Redesigning an Antibody Fv Against an RxLR Effector Protein from Phytophthora megakarya

Target, RxLR effector protein (possibly one domain): MIGKTNPVSDFSMITLGMMLKDVQFKQKMFKIWDKVPLPEIMHKLGASNLKDKKVAEMVTEYVQRLNRQTP
Starting design, antibody Fv with heavy-chain and light-chain variable domains: VH: EVQLVESGAEVKKPGASVKVSCKASGYNFTRSLIHWVRQAPGQRLEWMGWIDPKTGYPKYSQKFQDRVTITRDTSASTAYMELSSLRSEDTAIYYCARGKWVKINTDTGFLYYGLDYWGQGTLVTVSS VL: QSALTQPASVSGSPGQSITISCTGTSSDVGEGNSMSWFQQHPGKAPKLMLYDVSKRPSGVSSRFSGSKSGNTASLTISGLQAEDEADYYCSSTDMYATAVFGGGTKLTVL

Co-folded model of the target and the binder:
């Protein structure tokens, strides 16, 4: 289990790639993302990652998770 | 029903500080940003900053960063904005507003965002 | 902070359509920042009328529509009614959730 992560490594291309391939890892990373403001997550991902369709779909999934918990 | 209720009007002298509260109800307080926006008489709306109640982490506009502190108390579902070293030009109505997340635009990479619920406003008057 | 430019005032008669412009830079308007419009009646808090250029929150009349072309966002109010008389502000929100507001437009219904 990855029990300790560096905030820089939490948004790395390697980590994003693992999230795209492994649903359980993605859900664990979403819980880590819960500890970071969404605007900061967007900043750390950067515009180039957010333009990748698979990454954008994954971040949209995360946002929808937040919206289901907020009216 | 989502509501944001702000504390009452304040009268202050130059050099003092003011702390305005914004109590949220009708939704999960920790899942949305709370913004602070002010409006001096006859002037435009002016963004001051936000707080993420989930983390307690604030972001400030460059204009106010040296004098503003935004905090929250999750157990009270309340955000606070404190403005120090008050001047007469700080006379304004101070609003809190809830930020709404919508979706990511894959062409631009931006998350679309609205200020969908606002407090009633708190008049702060700074006079000598 | 950047300024978004709006006309100071606009007027129309009941039943007419009017358009309020909001012009900024490519980094404010043209590059896909989230554009919002707010209505403010005297003594009241602003109310969100449009977000993401053209989307209406629940409860906002379809008489309110929005568009963007180049560096200019536009709010159009069709079927103008007396209660539409208010101040209108555009806003640009970036990826850090920071906002810039226009100077406001006073709409008078004659």
């Amino acid at each position: 289990m990855i029990g300790k992560t560096n905030p820089v490594s939490d948004f790395s291309m390697i980590t994003l790639g693992m999230m795209l391939k492994d649903v359980q890892f993605k859900q664990k990373m979403f819980k880590i993302w819960d500890k970071v403001p969404l605007p900061e997550i967007m900043h750390k991902l950067g515009a180039s990652n957010l333009k990748d369709k698979k990454v954008a779909e994954m971040v949209t999934e995360y946002v929808q998770r937040l919206n289901r918990q907020t009216p | 029903e989502v509501q944001l209720v702000e504390s009452g009007a304040e009268v202050k002298k130059p050099g003092a500080s003011v702390k305005v509260s914004c109590k949220a109800s009708g939704y999960n307080f920790t899942r949305s940003l709370i913004h602070w926006v002010r409006q001096a008489p006859g002037q435009r709306l002016e963004w001051m900053g936000w707080i993420d109640p989930k983390t307690g982490y604030p972001k400030y506009s460059q204009k106010f960063q040296d004098r503003v502190t935004i905090t929250r108390d999750t157990s009270a579902s309340t955000a606070y904005m404190e403005l120090s070293s008050l001047r007469s030009e700080d006379t304004a109505i101070y609003y809190c507003a809830r930020g709404k997340w919508v979706k990511i635009n894959t062409d631009t990479g931006f998350l679309y965002y609205g200020l969908d619920y606002w407090g009633q406003g708190t008049l702060v008057t700074v006079s000598s | 902070q950047s300024a978004l430019t709006q006309p100071a005032s606009v007027s129309g008669s009941p039943g007419q359509s009017i358009t309020i412009s909001c012009t900024g830079t490519s980094s404010d308007v043209g590059e896909g920042n989230s554009m919002s419009w707010f209505q403010q009646h005297p003594g009241k808090a602003p109310k969100l009328m449009l977000y993401d250029v053209s989307k209406r929150p629940s409860g906002v009349s379809s008489r309110f529509s929005g568009s963007k072309s180049g560096n200019t966002a536009s709010l159009t109010i069709s079927g103008l009614q007396a209660e539409d008389e208010a101040d209108y502000y555009c806003s640009s929100t970036d990826m850090y959730a920071t906002a810039v507001f226009g100077g406001g437009t006073k709409l008078t219904v004659l």

The target is an RxLR effector, one of a family of proteins that oomycete pathogens deliver into plant cells. Residues are numbered sequentially along each chain as shown. The structures and the rankings below are both computed; no affinity was measured, and whether any of these designs binds is unknown.

The site is mostly helical, with a short loop at Val36 and Pro37. In the starting model, heavy-chain CDR-H2 covered that loop: Trp50, Asp52, Thr55 and Tyr57 all packed against Pro37, while Lys54 packed on Asp34 and hydrogen-bonded to the backbone of Val36. Heavy-chain Leu33 and Trp101 met target Pro39, and heavy-chain Ile104 reached Met42 and Val59. Light-chain CDR-L3 contributed Met95 on Met42, Tyr96 on His43 and Ala97 on Pro39. Each variant below changed the working design, meaning the best one so far.

1. The heavy-chain swap G109Y, in CDR-H3, scored level with the starting design and was not kept. Gly109 had only slight contact with target Met42 and Leu50, whereas Tyr109 packed on Lys53 and Ala56. The added aromatic surface probably brought little net benefit, since new contacts came without a better score.

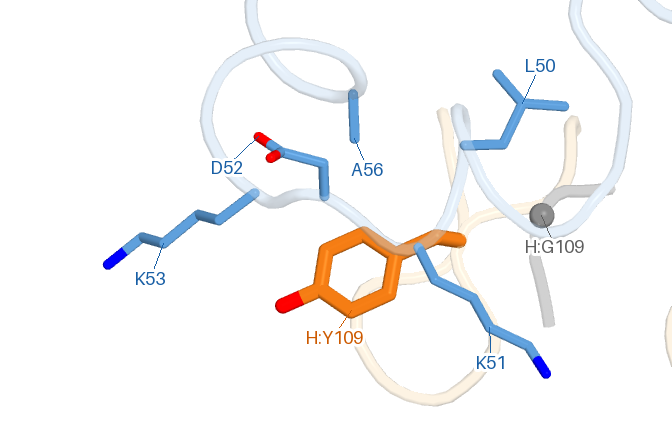
Heavy-chain G109Y near target Leu50, Lys53 and Ala56, with the old side chain gray, the new one orange and the target's residues blue. The close-ups each come from a single predicted structure, whose polar contacts are dashed; some don't hold up in repeat predictions, and the text doesn't count them.

2. Three swaps came together: heavy-chain D52R and D107M, and light-chain Y96Q. The variant scored below the working design and was dropped. Asp52 had packed on target Pro37 and Tyr96 had packed on and hydrogen-bonded to His43, while Asp107 had no steady contact. The variant's pose was unreliable, so its new contacts cannot be read, nor can the loss be pinned on one swap.

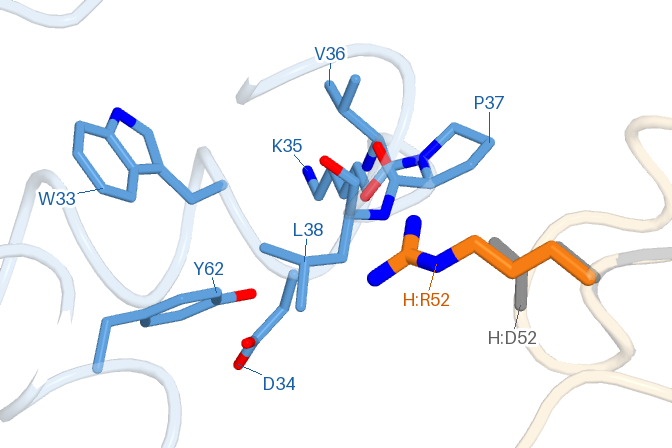
Heavy-chain D52R, with the variant laid onto the earlier design's pose, near target Lys35, Val36 and Pro37.

3. Heavy-chain R31E, in CDR-H1, left the score essentially unchanged, and Arg31 stayed. Arg31 had packed on and hydrogen-bonded to target Gln69; Glu31 only grazed Leu66 and Asn67. Nearby heavy-chain Asn28 gained a hydrogen bond to the backbone of Gln69, which may have offset the loss.

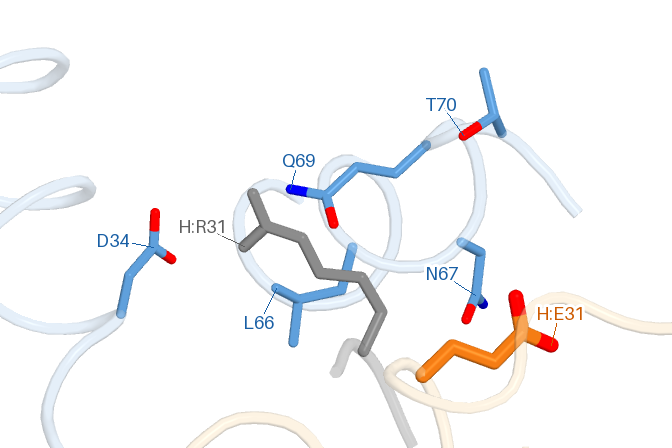
Heavy-chain R31E near target Leu66, Asn67 and Gln69.

4. With heavy-chain G109L, the score again matched that of the working design, which was retained. Leu109 packed on target Leu50 and Val59, where Gly109 had made only faint contact with Met42 and Leu50. Greasy side chains suit such neighbors, yet the extra packing did not raise the score, and the contacts do not say why.

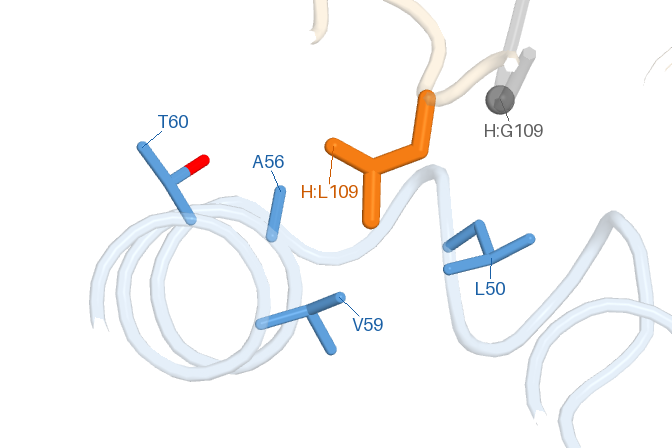
Heavy-chain G109L near target Leu50 and Val59.

5. Heavy-chain I104G, in CDR-H3, scored about the same as the working design and was not adopted. Ile104 had packed on target Met42 and Val59, and glycine has no side chain to replace that packing. The variant's pose was not dependable, but the level score suggests that the prediction leaned little on this isoleucine.

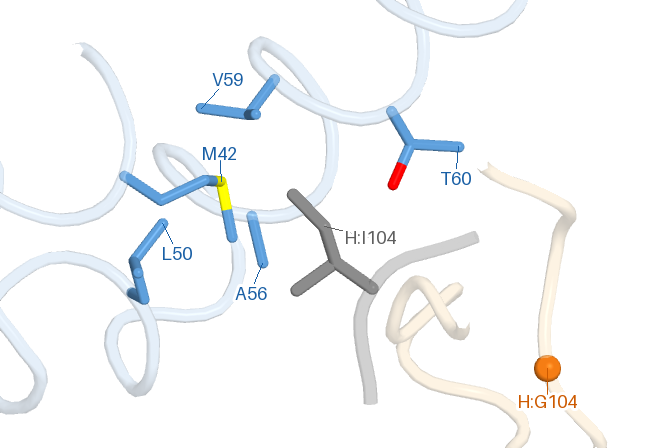
Heavy-chain I104G, with the variant laid onto the earlier design's pose, near target Met42 and Val59.

6. Heavy-chain T108S made no real difference to the score, so Thr108 remained. Its slight contact with target Lys51 disappeared with serine, while heavy-chain Asn28 came to pack on Gln69. Threonine and serine are both small and polar, which probably explains why so little changed.

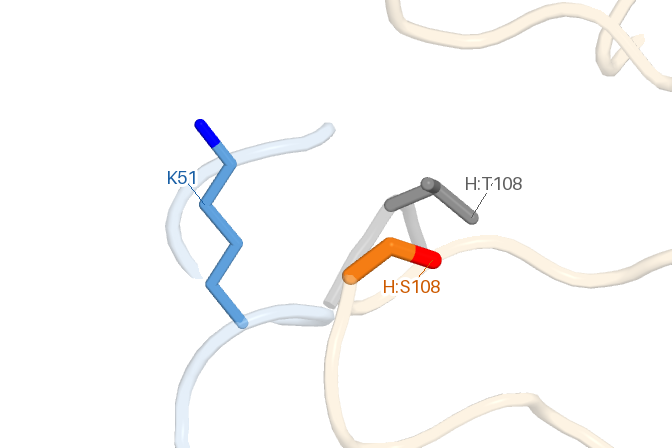
Heavy-chain T108S near target Lys51.

7. Three heavy-chain CDR-H3 swaps, W101Y, I104L and T106K, were made at once; together they scored level with the working design and were not carried forward. Trp101 had packed on target Leu38 and Pro39, with its backbone hydrogen-bonded to Asn67; Ile104 had packed on Met42 and Val59, and Thr106 on Ala56. The new pose was too uncertain to show what replaced these contacts, and opposing effects could be hidden in the combined result.

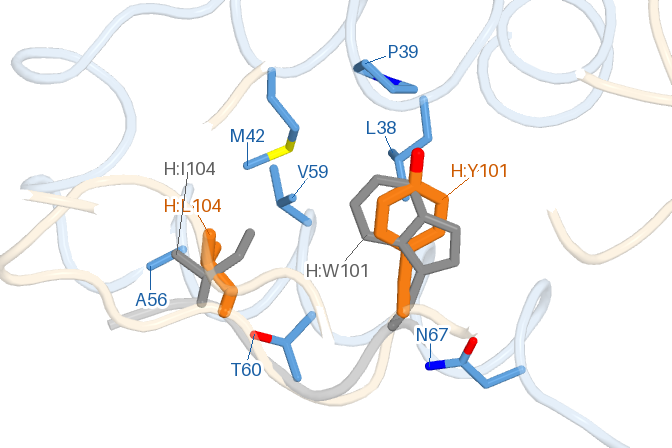
Heavy-chain W101Y and I104L near target Leu38, Pro39, Met42 and Val59.

8. Heavy-chain Y57K, in CDR-H2, scored above the working design and replaced it. Tyr57 had packed on target Pro37, and Lys57 did the same. The swap exchanged an aromatic ring for a flexible, positively charged chain, but with the same contact before and after, the model does not explain the gain.

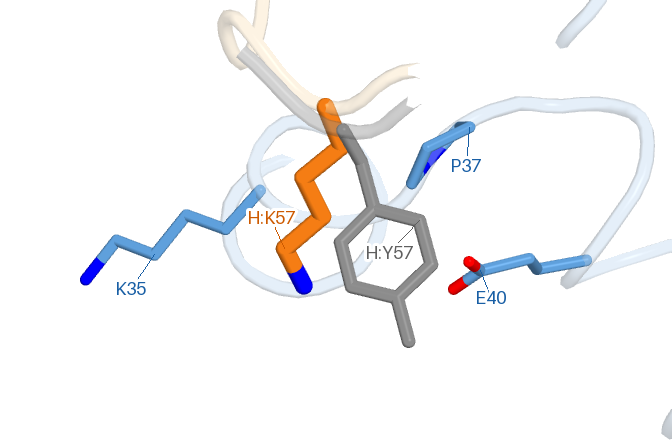
Heavy-chain Y57K near target Lys35, Pro37 and Glu40.

9. Heavy-chain L33I, in CDR-H1, gave a score on a par with the new working design, and Leu33 was kept. Both residues packed on target Pro39. On the light chain, Met95 gained packing on Gly46 and Tyr96 on Pro39. Leucine and isoleucine are similar in size and greasiness, a likely reason for the small effect.

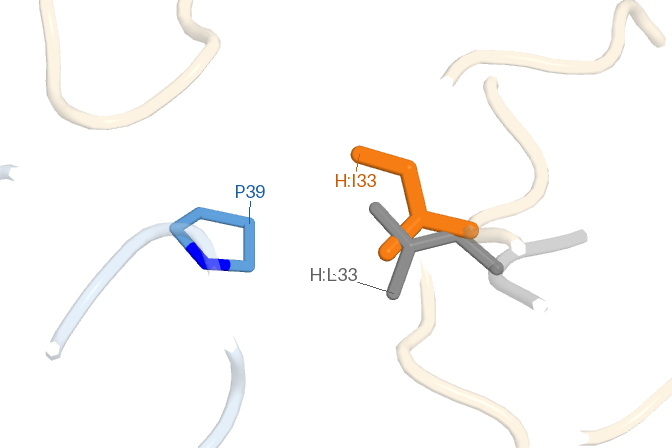
Heavy-chain L33I near target Pro39.

10. Heavy-chain D52M scored far below the working design and was rejected. Asp52, in CDR-H2, had packed on target Pro37; where Met52 would sit could not be modelled with confidence. Here the swap stood alone, so the loss belongs to it. Methionine removes a negative charge beside a loop flanked by target Lys35, which may be part of the cost.

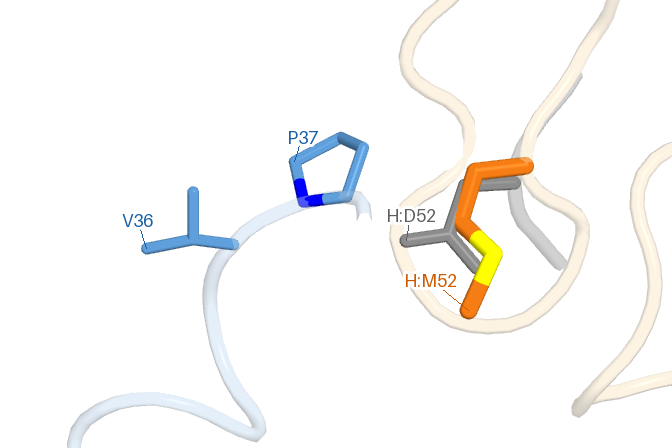
Heavy-chain D52M near target Val36 and Pro37.

11. The heavy-chain swaps G26N, Y27L and T55D, tested as a set, scored far below the working design, which stood. Gly26 and Tyr27, in CDR-H1, had only brushed target Pro71, but Thr55, in CDR-H2, had packed on Lys35 and Val36. No trustworthy pose was obtained, and the separate contributions remain unknown.

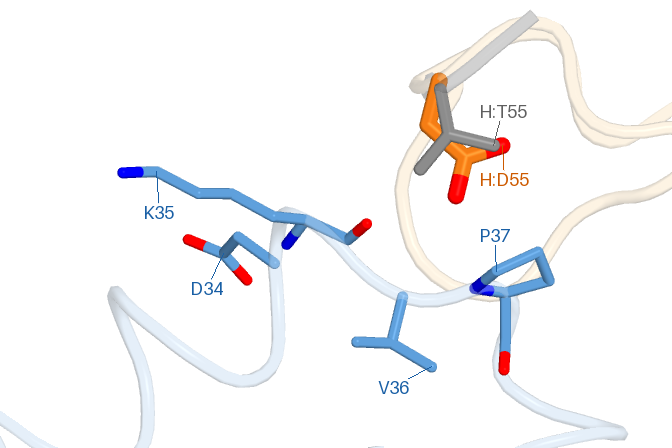
Heavy-chain T55D, with the variant laid onto the earlier design's pose, near target Lys35 and Val36.

12. Heavy-chain K54R and T55W were combined with light-chain M95I, and the result scored far below the working design; none was kept. Lys54 had packed on target Asp34 and hydrogen-bonded to the backbone of Val36, Thr55 had packed on Lys35 and Val36, and Met95 on Met42. Tryptophan is much bulkier than threonine and may have crowded the loop, but the uncertain pose cannot confirm this or separate the three swaps.

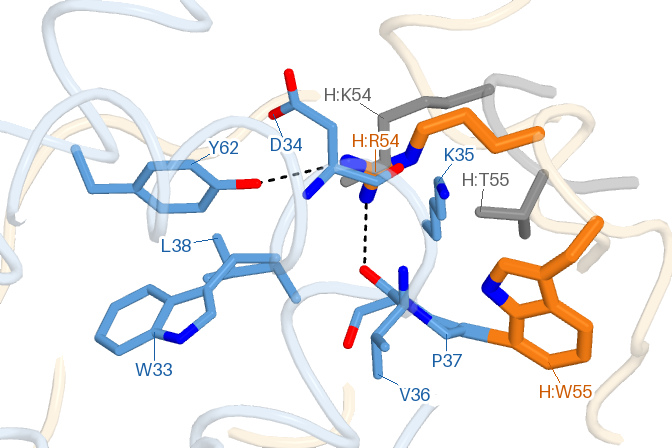
Heavy-chain K54R and T55W near target Asp34, Lys35 and Val36.

13. Heavy-chain R31G scored above the working design and was carried forward. In that design Arg31 packed on target Leu66; Gly31 touched Leu66 and Asn67 only lightly, while heavy-chain Asn28 gained a hydrogen bond to the backbone of Leu66. Removing a long side chain probably gave neighboring CDR-H1 residues more room.

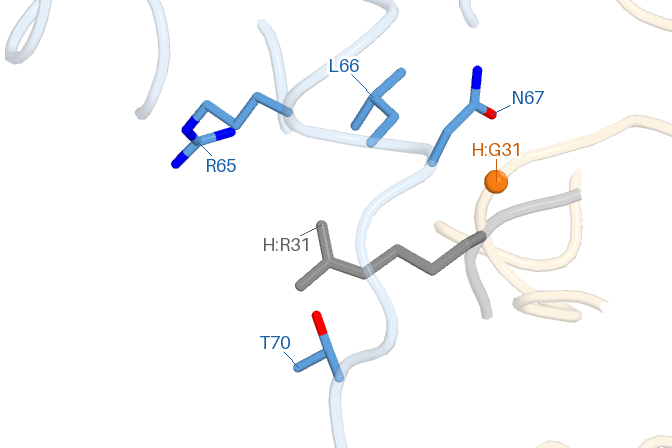
Heavy-chain R31G near target Leu66 and Asn67.

14. Heavy-chain S32Y and W101F were joined by light-chain M95E; the trio scored above the working design and became part of it. Ser32 had lacked steady contact, but Tyr32 packed on target Asn67. Phe101 kept Trp101's packing on Leu38 and Met42 and added Val63. Glu95 exchanged Met95's packing on Met42 for a hydrogen bond to His43, a polar partner that suits a carboxylate. Heavy-chain Leu111 also gained packing on Leu50. The gain belongs to the set, since no swap was tested alone.

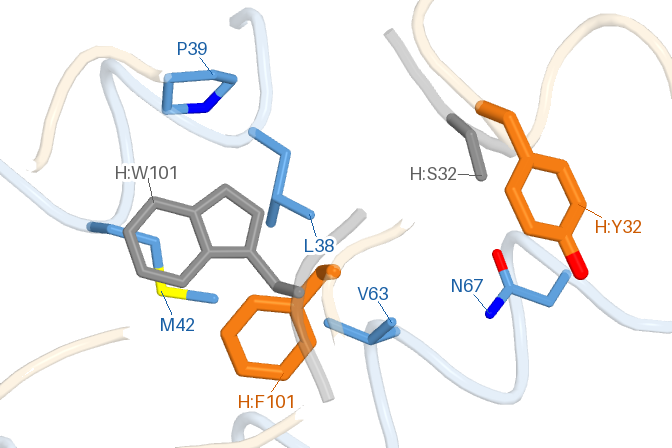
Heavy-chain S32Y and W101F near target Leu38, Met42, Val63 and Asn67.

15. Heavy-chain G31R, which restored the original arginine, scored far below the working design, so Gly31 stayed. Arg31 packed on target Leu66 and Lys54 gained a hydrogen bond to Tyr62. Against that, Asn28 lost its hydrogen bond to the Leu66 backbone, Tyr32 its packing on Asn67, and Lys54 its packing on Leu66. The bulky arginine probably displaced these neighbors.

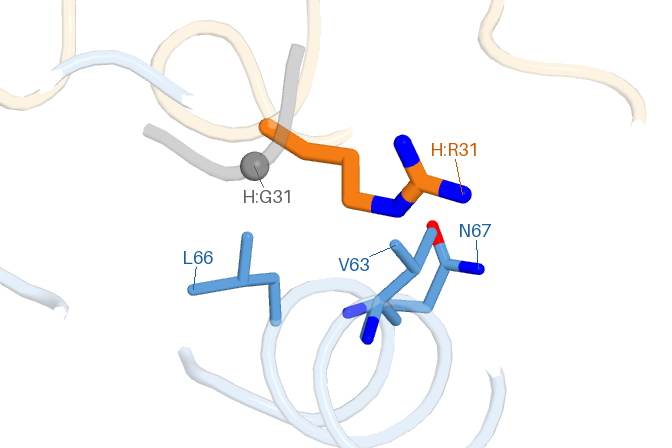
Heavy-chain G31R near target Val63, Leu66 and Asn67.

16. The heavy-chain swaps L33V, D52M and D107E, taken together, scored far below the working design and were discarded. Leu33 had packed on target Pro39, Asp52 on Pro37, and Asp107 had lightly touched Lys51. The pose was unreliable. D52M had been just as costly alone in an earlier background, so it may account for much of the loss, though the other two swaps cannot be cleared.

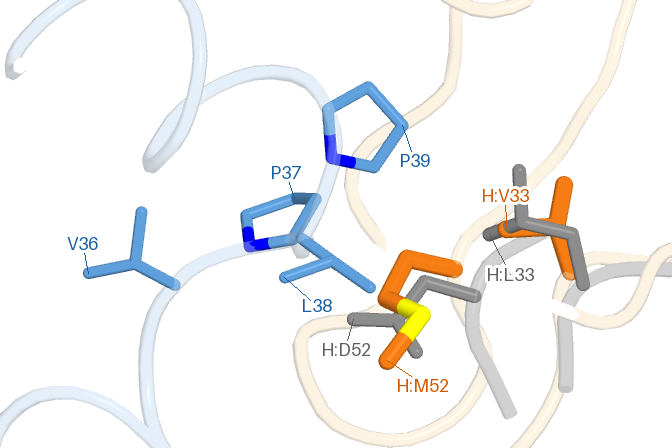
Heavy-chain L33V and D52M near target Val36, Pro37 and Pro39.

17. Heavy-chain F110S, in CDR-H3, scored level with the working design and was not adopted. Neither Phe110 nor Ser110 had steady contact with the target, which fits the absence of any clear effect.

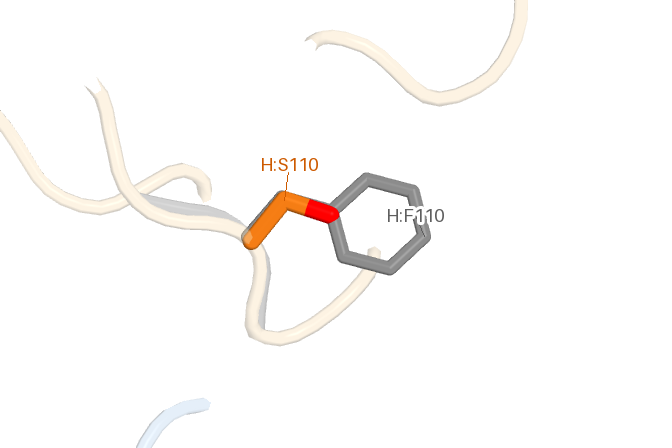
Heavy-chain F110S, with no target residue close enough to be drawn.

The overall best was therefore the design from variant 14, carrying heavy-chain R31G, S32Y, Y57K and W101F and light-chain M95E. It scored far above the starting design, and its interface was modelled with confidence.

Final design: VH: EVQLVESGAEVKKPGASVKVSCKASGYNFTGYLIHWVRQAPGQRLEWMGWIDPKTGKPKYSQKFQDRVTITRDTSASTAYMELSSLRSEDTAIYYCARGKFVKINTDTGFLYYGLDYWGQGTLVTVSS VL: QSALTQPASVSGSPGQSITISCTGTSSDVGEGNSMSWFQQHPGKAPKLMLYDVSKRPSGVSSRFSGSKSGNTASLTISGLQAEDEADYYCSSTDEYATAVFGGGTKLTVL

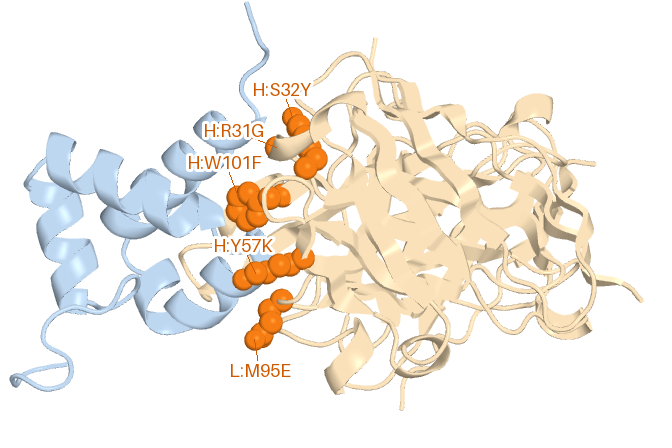
The whole final complex, with the target pale blue, the binder pale orange and the side chains that differ from the start shown as orange spheres.

What this target wants from a binder

The predictions favor a CDR-H2 that fits closely over the target's Val36–Pro37 loop. Heavy-chain Asp52 is the clearest requirement: methionine there was very costly alone, and arginine appeared in a set that also lost. Lys54, which pairs a positive charge with target Asp34, and the small Thr55 are best left alone, although their replacements were tested only in groups. At position 57, lysine is preferred to tyrosine.

In CDR-H1, position 31 should be small. Glutamate did no better than arginine, glycine improved the score, and restoring arginine later was harmful. That leaves room for Asn28 to bond to the Leu66 backbone and for Tyr32 to pack on Asn67. Position 33 needs a greasy side chain for Pro39, and leucine and isoleucine served equally well.

In CDR-H3, an aromatic residue at 101 suits the greasy patch of Leu38, Met42 and Val63, with phenylalanine favored only as part of a set. Positions 104, 108, 109 and 110 tolerated single swaps, so they offer little predicted leverage. On the light chain, Glu95 and Tyr96 both hydrogen-bond to His43; the evidence for each comes from combined swaps and is tentative. Above all, the predictions advise against bulk at heavy-chain position 31 and against losing the aspartate at 52.